Side-chain preferences of a nanobody against a bacterial Tlp homolog

A leucine on a helix of the Tlp homolog offers a small hydrophobic foothold in an otherwise highly charged protein. The binder set against it here is a nanobody of 126 residues. All structures and effects are computational: each verdict comes from a predicted complex, and none from an experiment.

The target sequence is: MKHNPDDRRDNAERIQKNIGATLRKMEAADELMAKTHDEKKERELREKNERREEALRGMRREIKEEAEYSRRQGKDPSGRE

The starting nanobody is: QVQLVESGGGPVEAGGSLRLSCAASGRTSGIKSMAWFRQAPGKEREFLSVLILRVDIASIADSVKGRFTMSRDPAKITVYLQMNGLKPEDTAVYYCAAENSYSLGPNPPPSSFTDWGQGTQVTVSS

The two are predicted to dock like this:
């Protein structure tokens, strides 16, 4: 049986790996913030995690769009809620 | 220091739906992940779903994918489990759990979670 790789599946796996890596970085930053008494370092770590949070929200939208597109191929889209 | 209270369980006929809720109170600012487990009589606790609160990213166990959906209240630390197409084998006590970590993996064991609710009974009649 001939198999043609599905680009959508590869994208979802790549995004899942990026989500995991980003979460691990956030956890490491949280651990450093708990140990440090340097207010400037704590602020820098917090700001990095805020940017990571925004990136995660973007990745979540991409994953949801990939799953919905694959599921609803050719159907009339309904309102989102 | 964190209290989790499940609600919304009860009897339901096969094919029916239920929405479970889990409200967190106390020192909730440290909670990063919340999860649903269930335990049928004589069985071990089974992982169902986990959600990363800050970014609303959820993972759901293959055994219930397509039927169960996990979500959260955007304004407070409350998560939901929407259960559709219920079957008699879904009969169990459903537990809410929480922990202060983002990284849980795709099938975390119960020992990964630091805080647990007391559970809510779901009974699906045939």
């Amino acid at each position: 049986m001939k198999h043609n790789p599905d680009d959508r599946r590869d994208n979802a796996e790549r995004i899942q790996k990026n989500i995991g890596a980003t979460l691990r970085k956030m956890e490491a930053a949280d651990e450093l913030m708990a140990k440090t008494h340097d207010e400037k370092k704590e602020r820098e770590l917090r700001e990095k995690n805020e940017r990571r949070e925004e990136a995660l929200r973007g990745m979540r939208r991409e994953i949801k769009e990939e799953a919905e597109y694959s599921r609803r191929q050719g159907k009339d889209p309904s309102g989102r809620e | 220091q964190v209290q989790l209270v499940e609600s919304g369980g009860g009897p339901v006929e096969a094919g029916g739906s239920l929405r479970l809720s889990c409200a967190a109170s106390g020192r909730t600012s440290g909670i990063k992940s919340m999860a649903w487990f269930r335990q049928a009589p004589g069985k071990e606790r089974e992982f169902l779903s986990v959600l990363i609160l800050r970014v609303d990213i959820a993972s759901i166990a293959d055994s219930v994918k397509g039927r169960f959906t996990m979500s959260r209240d955007p304004a407070k630390i409350t998560v939901y489990l929407q259960m559709n197409g219920l079957k008699p084998e879904d009969t169990a006590v459903y537990y809410c759990a929480a922990e202060n970590s983002y990284s849980l993996g795709p099938n975390p064991p119960p020992s990964s979670f630091t805080d647990w609710g007391q559970g809510t009974q779901v009974t699906v009649s045939s």

Residues are numbered sequentially along each chain, without an antibody numbering scheme. In the starting model, the binder's Ile52 (CDR2) and Tyr102 (CDR3) meet that leucine, target Leu23. The CDR2 stretch from Arg54 to Ile57 lies against target Glu53, Leu56 and Arg60, while Lys32 in CDR1 pairs with target Asp30. Each round mutates the best design so far, called the template, and is compared with it.

The first round introduces p.Ile52Lys + p.Ile57Gln, and predicted affinity comes out behind the template's. Ile52 rests on target Leu23, and Ile57 on target Leu56 and Arg60, but the variant cannot be placed with confidence. Polar side chains probably make poor covers for these leucines, although either mutation could be responsible.

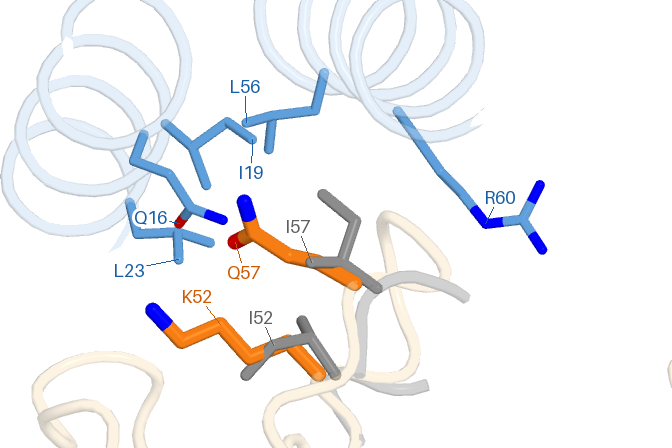
The p.Ile52Lys + p.Ile57Gln variant laid onto the template's pose near target Leu23, Leu56 and Arg60, with old side chains gray, new ones orange and target residues blue. Here and below, any dashes link polar atoms that lie close in one sampled model; the discussion ignores those that don't recur across predictions.

In round two, p.Val55Gly + p.Ser101Leu appears detrimental to predicted binding. Val55 packs against target Glu53 and Leu56, whereas Ser101 in CDR3 only grazes target Glu27. No reliable pose emerges. Glycine removes the packing side chain and may loosen the loop, but its effect cannot be separated from the leucine's.

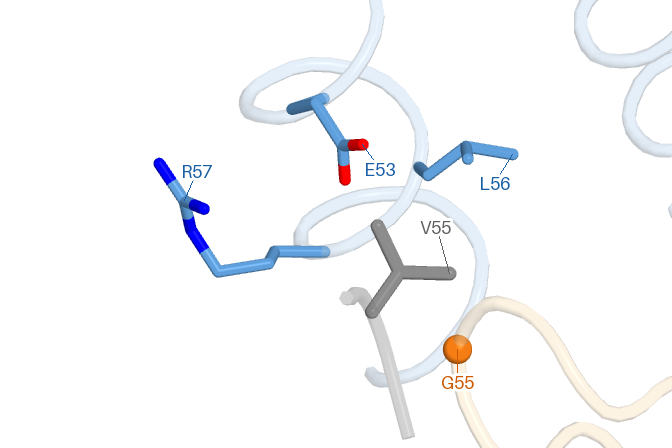
The p.Val55Gly site with target Glu53, Leu56 and Arg57.

Round three makes p.Val55His alone, and the variant is predicted to bind worse. Valine's contacts with target Glu53 and Leu56 give way to an uncertain placement. A larger, polar ring seems a poor substitute for a compact hydrophobic group here.

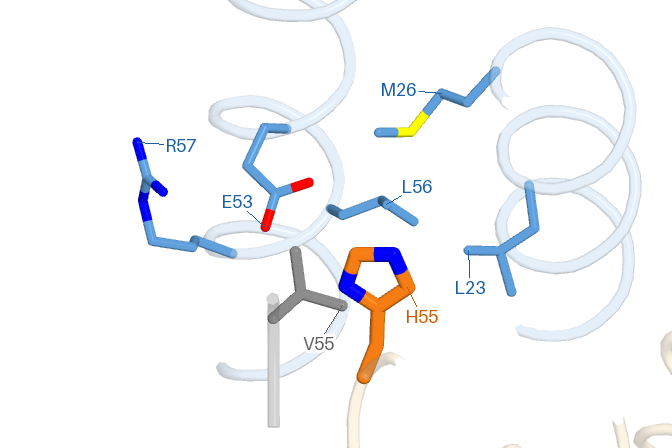
The p.Val55His site with target Leu23, Met26, Glu53 and Leu56.

With p.Ile57Arg + p.Ser103Gly, in round four, the modelled association is weaker than the template's. Ser103 has no stable contact to lose, and the variant has no dependable pose. Arginine at 57 would bring a positive charge beside target Arg60 in place of nonpolar packing, a plausible cost, though the glycine may also matter.

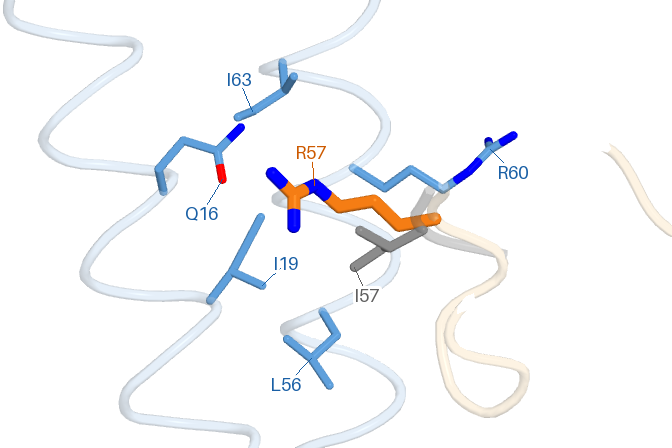
The p.Ile57Arg site, laid onto the template's pose, with target Ile19, Leu56 and Arg60.

For p.Ile57Tyr, in round five, computed affinity falls behind the template's, again without a trustworthy pose. Taken with the glutamine and arginine variants, this single mutation suggests that the surface formed by target Leu56 and Arg60 suits a moderately sized aliphatic side chain.

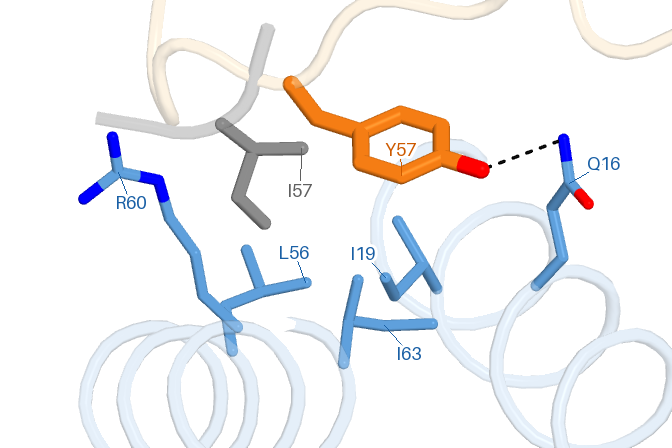
The p.Ile57Tyr site with target Ile19, Leu56 and Arg60.

In round six, p.Lys32Glu + p.Arg54Tyr appears to harm predicted binding. Lys32 forms a salt bridge with target Asp30, while Arg54 lies against target Met26 and Glu53 and makes a backbone hydrogen bond with target Arg57. The variant finds no convincing placement. Removing two positive charges and adding a negative one is probably unfavorable beside this acidic patch.

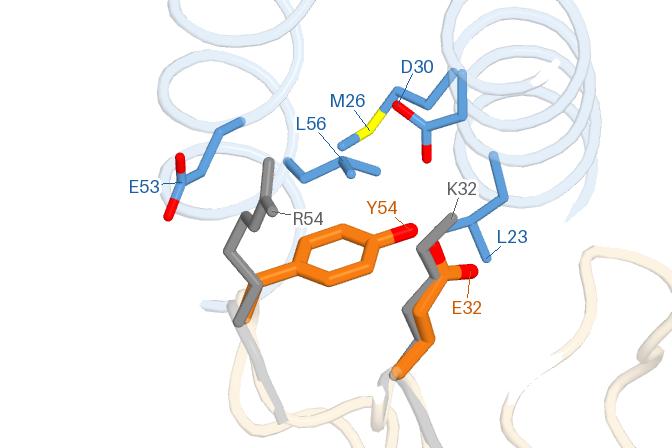
The p.Lys32Glu + p.Arg54Tyr variant laid onto the template's pose near target Met26, Asp30 and Glu53.

Round seven brings p.Ser103Trp + p.Leu104Tyr, and the variant is predicted to bind better. Neither original CDR3 residue holds a steady contact, and Trp103 gains none. Tyr104, however, hydrogen-bonds to target Gln16 and packs against target Ile19 and Leu23. A ring with a polar tip suits such a mixed surface, making tyrosine the likelier contributor, though the pair does not prove it. Both mutations enter the template.

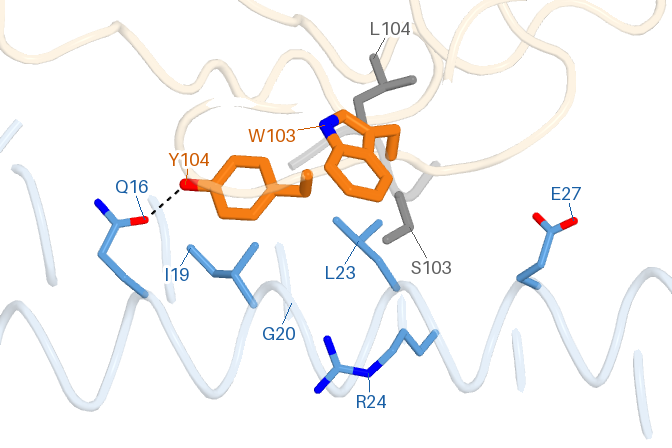
The p.Ser103Trp + p.Leu104Tyr sites with target Gln16, Ile19 and Leu23.

With p.Ile52Val + p.Thr114Gly, in round eight, the modelled association is stronger than the template's. Valine keeps isoleucine's contact with target Leu23, and position 114 in CDR3 has no lasting contact before or after. The contacts therefore do not explain the gain. Both mutations are carried forward.

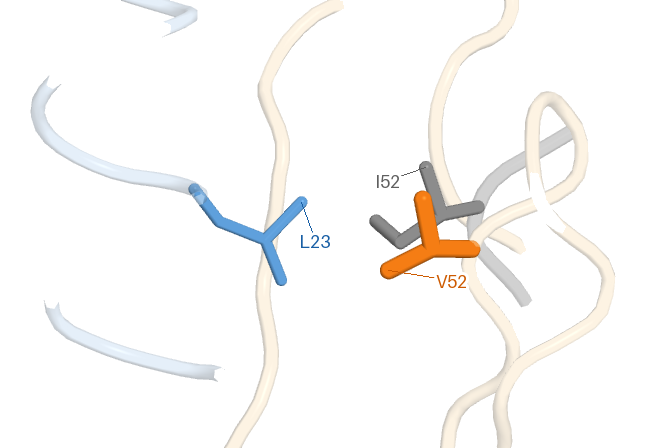
The p.Ile52Val site with target Leu23.

For p.Arg54Ile + p.Val55Tyr, in round nine, predicted affinity comes out far behind. In the current template Arg54 forms a salt bridge with target Glu53 and packs on target Met26; isoleucine keeps neither. Tyr55 extends valine's contacts to target Leu23 and Met26, and binder Ser101 gains a hydrogen bond to target Glu27. These additions apparently cannot offset the lost charge pair, or the bulk at 55 is itself a burden.

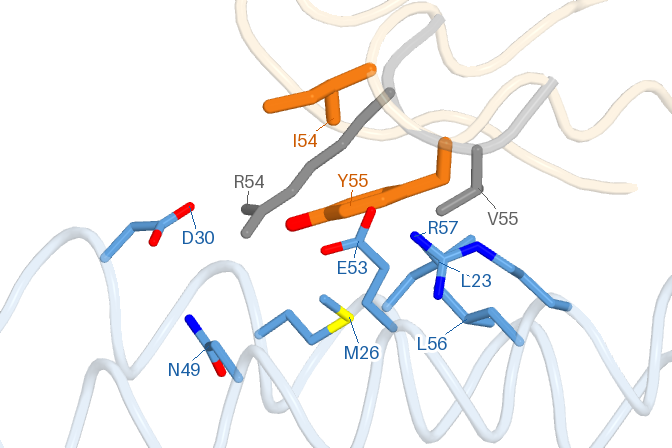
The p.Arg54Ile + p.Val55Tyr sites with target Leu23, Met26, Glu53 and Leu56.

In round ten, p.Tyr102Leu + p.Tyr104Asn appears highly detrimental to predicted binding. Tyr102 covers target Leu23, Met26 and Glu27, with a backbone hydrogen bond to Glu27 and another hydrogen bond to Asp30. Tyr104 covers target Gln16, Ile19 and Leu23. Without the two rings no credible pose remains, suggesting that one or both anchor CDR3 on this helix.

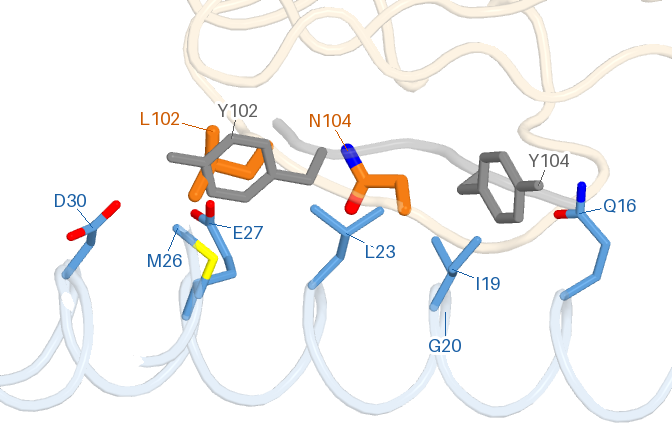
The p.Tyr102Leu + p.Tyr104Asn sites with target Gln16, Ile19, Leu23, Met26, Glu27 and Asp30.

Round eleven makes p.Val55Leu + p.Asn100Pro, and the variant is expected to bind far worse. Leu55 still meets target Glu53 and Leu56, while proline loses the faint contact of Asn100 with target Glu27. Binder Asp56 gains packing on target Arg60, but Arg54 leaves target Met26 and Tyr102 loses its hydrogen bond to target Asp30. A longer side chain in CDR2 or a constrained backbone in CDR3 may be displacing its neighbors.

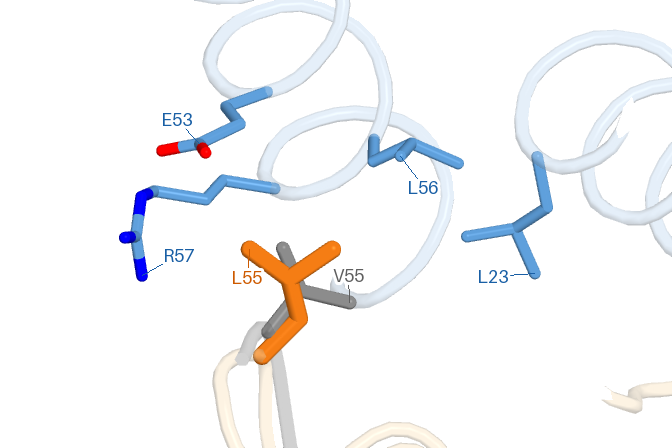
The p.Val55Leu site with target Leu23, Glu53 and Leu56.

With p.Arg54His + p.Tyr104His, in round twelve, the computed association is weaker than the template's. His54 touches and hydrogen-bonds to target Glu53, but lacks the salt bridge and the Met26 contact. His104 keeps target Leu23, exchanging Gln16 and Ile19 for Gly20 and a hydrogen bond to Arg24. Binder Asp56 packs on target Arg60 but loses their salt bridge. The shorter, mostly neutral histidines seem to replace the original interactions only in part.

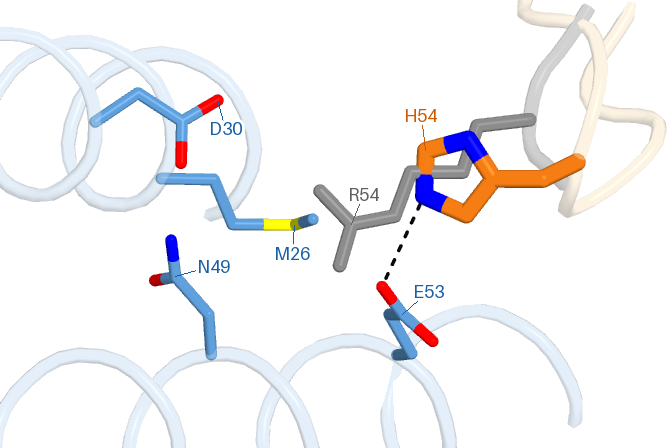
The p.Arg54His site with target Met26, Asp30 and Glu53.

For p.Asp56Asn + p.Tyr102Trp, in round thirteen, predicted affinity falls far behind, and the pose becomes unreliable. Asp56 holds target Arg60 through a salt bridge and a backbone hydrogen bond, and asparagine lacks the charge for the former. Tryptophan is bulkier than Tyr102 and has no hydroxyl to offer target Asp30. Either change could account for the loss.

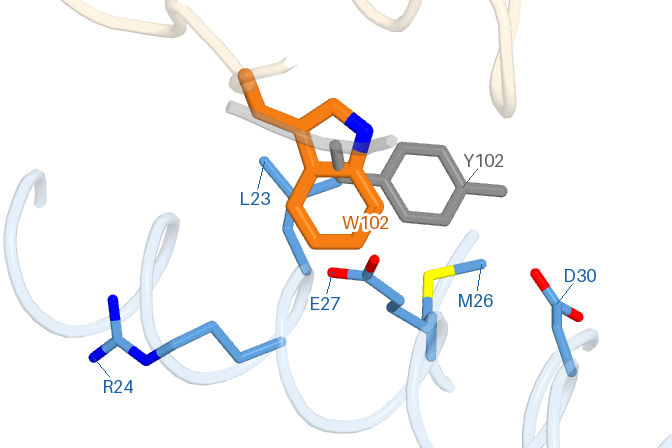
The p.Tyr102Trp site with target Leu23, Met26, Glu27 and Asp30.

In round fourteen, p.Arg54Tyr + p.Asn100Leu appears very damaging to predicted binding. Tyr54 merely brushes target Glu53, giving up the salt bridge and the Met26 packing, and Leu100 loses the light touch on target Glu27. Binder Asp56 again gains packing on target Arg60. The missing arginine is a likely cause, though position 100 may share the blame.

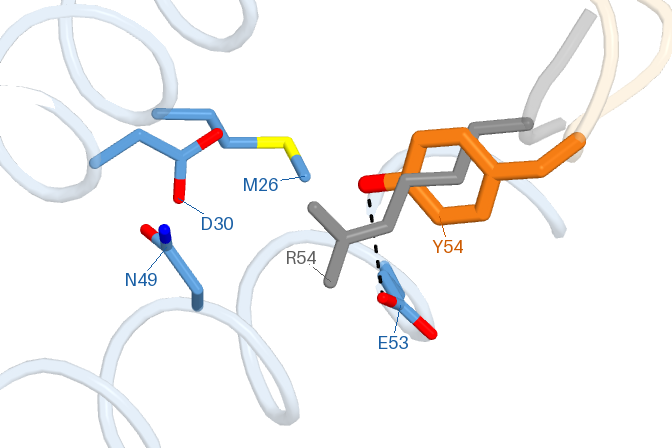
The p.Arg54Tyr site with target Met26, Asp30 and Glu53.

Round fifteen makes the reversion p.Trp103Ser, and the variant is predicted to bind better. Neither residue engages the target steadily, so the contacts offer no explanation. The result does imply that the tryptophan is dispensable and that Tyr104 probably accounts for the gain in round seven. Serine returns to the template.

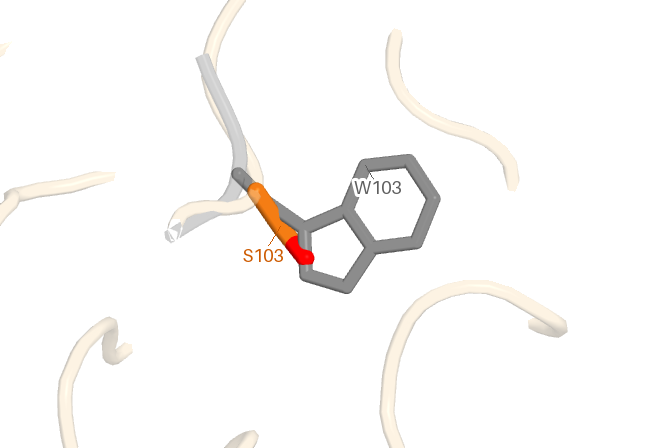
The p.Trp103Ser site, with no target residue close enough to be drawn.

With p.Arg54Tyr alone, in round sixteen, the modelled association is weaker than the template's. Here Arg54 bridges both target Asp30 and Glu53 and packs on target Met26. Tyrosine holds none of these contacts, and binder Tyr102 also loses its hydrogen bond to Asp30. This isolated mutation supports the inference that the position needs a long, positively charged side chain.

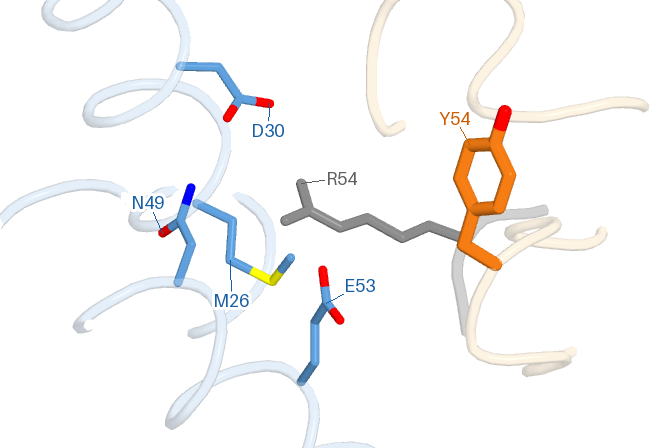
The p.Arg54Tyr site with target Met26, Asp30, Asn49 and Glu53.

The best design overall is that of round fifteen, which differs from the start by p.Ile52Val + p.Leu104Tyr + p.Thr114Gly. It is predicted to bind far better than the starting nanobody, with moderate confidence in the modelled interface.

Its sequence is: QVQLVESGGGPVEAGGSLRLSCAASGRTSGIKSMAWFRQAPGKEREFLSVLVLRVDIASIADSVKGRFTMSRDPAKITVYLQMNGLKPEDTAVYYCAAENSYSYGPNPPPSSFGDWGQGTQVTVSS

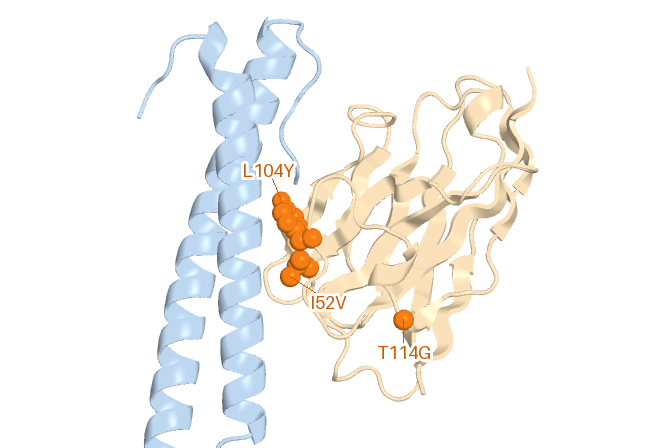
The whole final complex, with the target pale blue, the binder pale orange and side chains that differ from the start as orange spheres.

Against this target, the predictions favor hydrophobic cover flanked by complementary charges. Binder Tyr102 and Tyr104 lie along the helix from target Gln16 to Asp30 and, with Val52, surround target Leu23. Modest aliphatic side chains, Val55 and Ile57, suit target Leu56. Arg54 and Lys32 answer the acidic patch of target Glu27, Asp30 and Glu53, while Asp56 answers target Arg60. Binder Ser59, Ile60, Asp62 and Lys65 also meet the target loop from Pro77 to Arg80, although no round tests them.

The predictions disfavor replacing Arg54, placing polar or aromatic residues at 55 or 57, and keeping tryptophan at 103. On the less direct evidence of paired mutations, they also argue against resizing Val55, putting a charge at 52, removing the charges at 32 and 56, or replacing Asn100 or either interface tyrosine.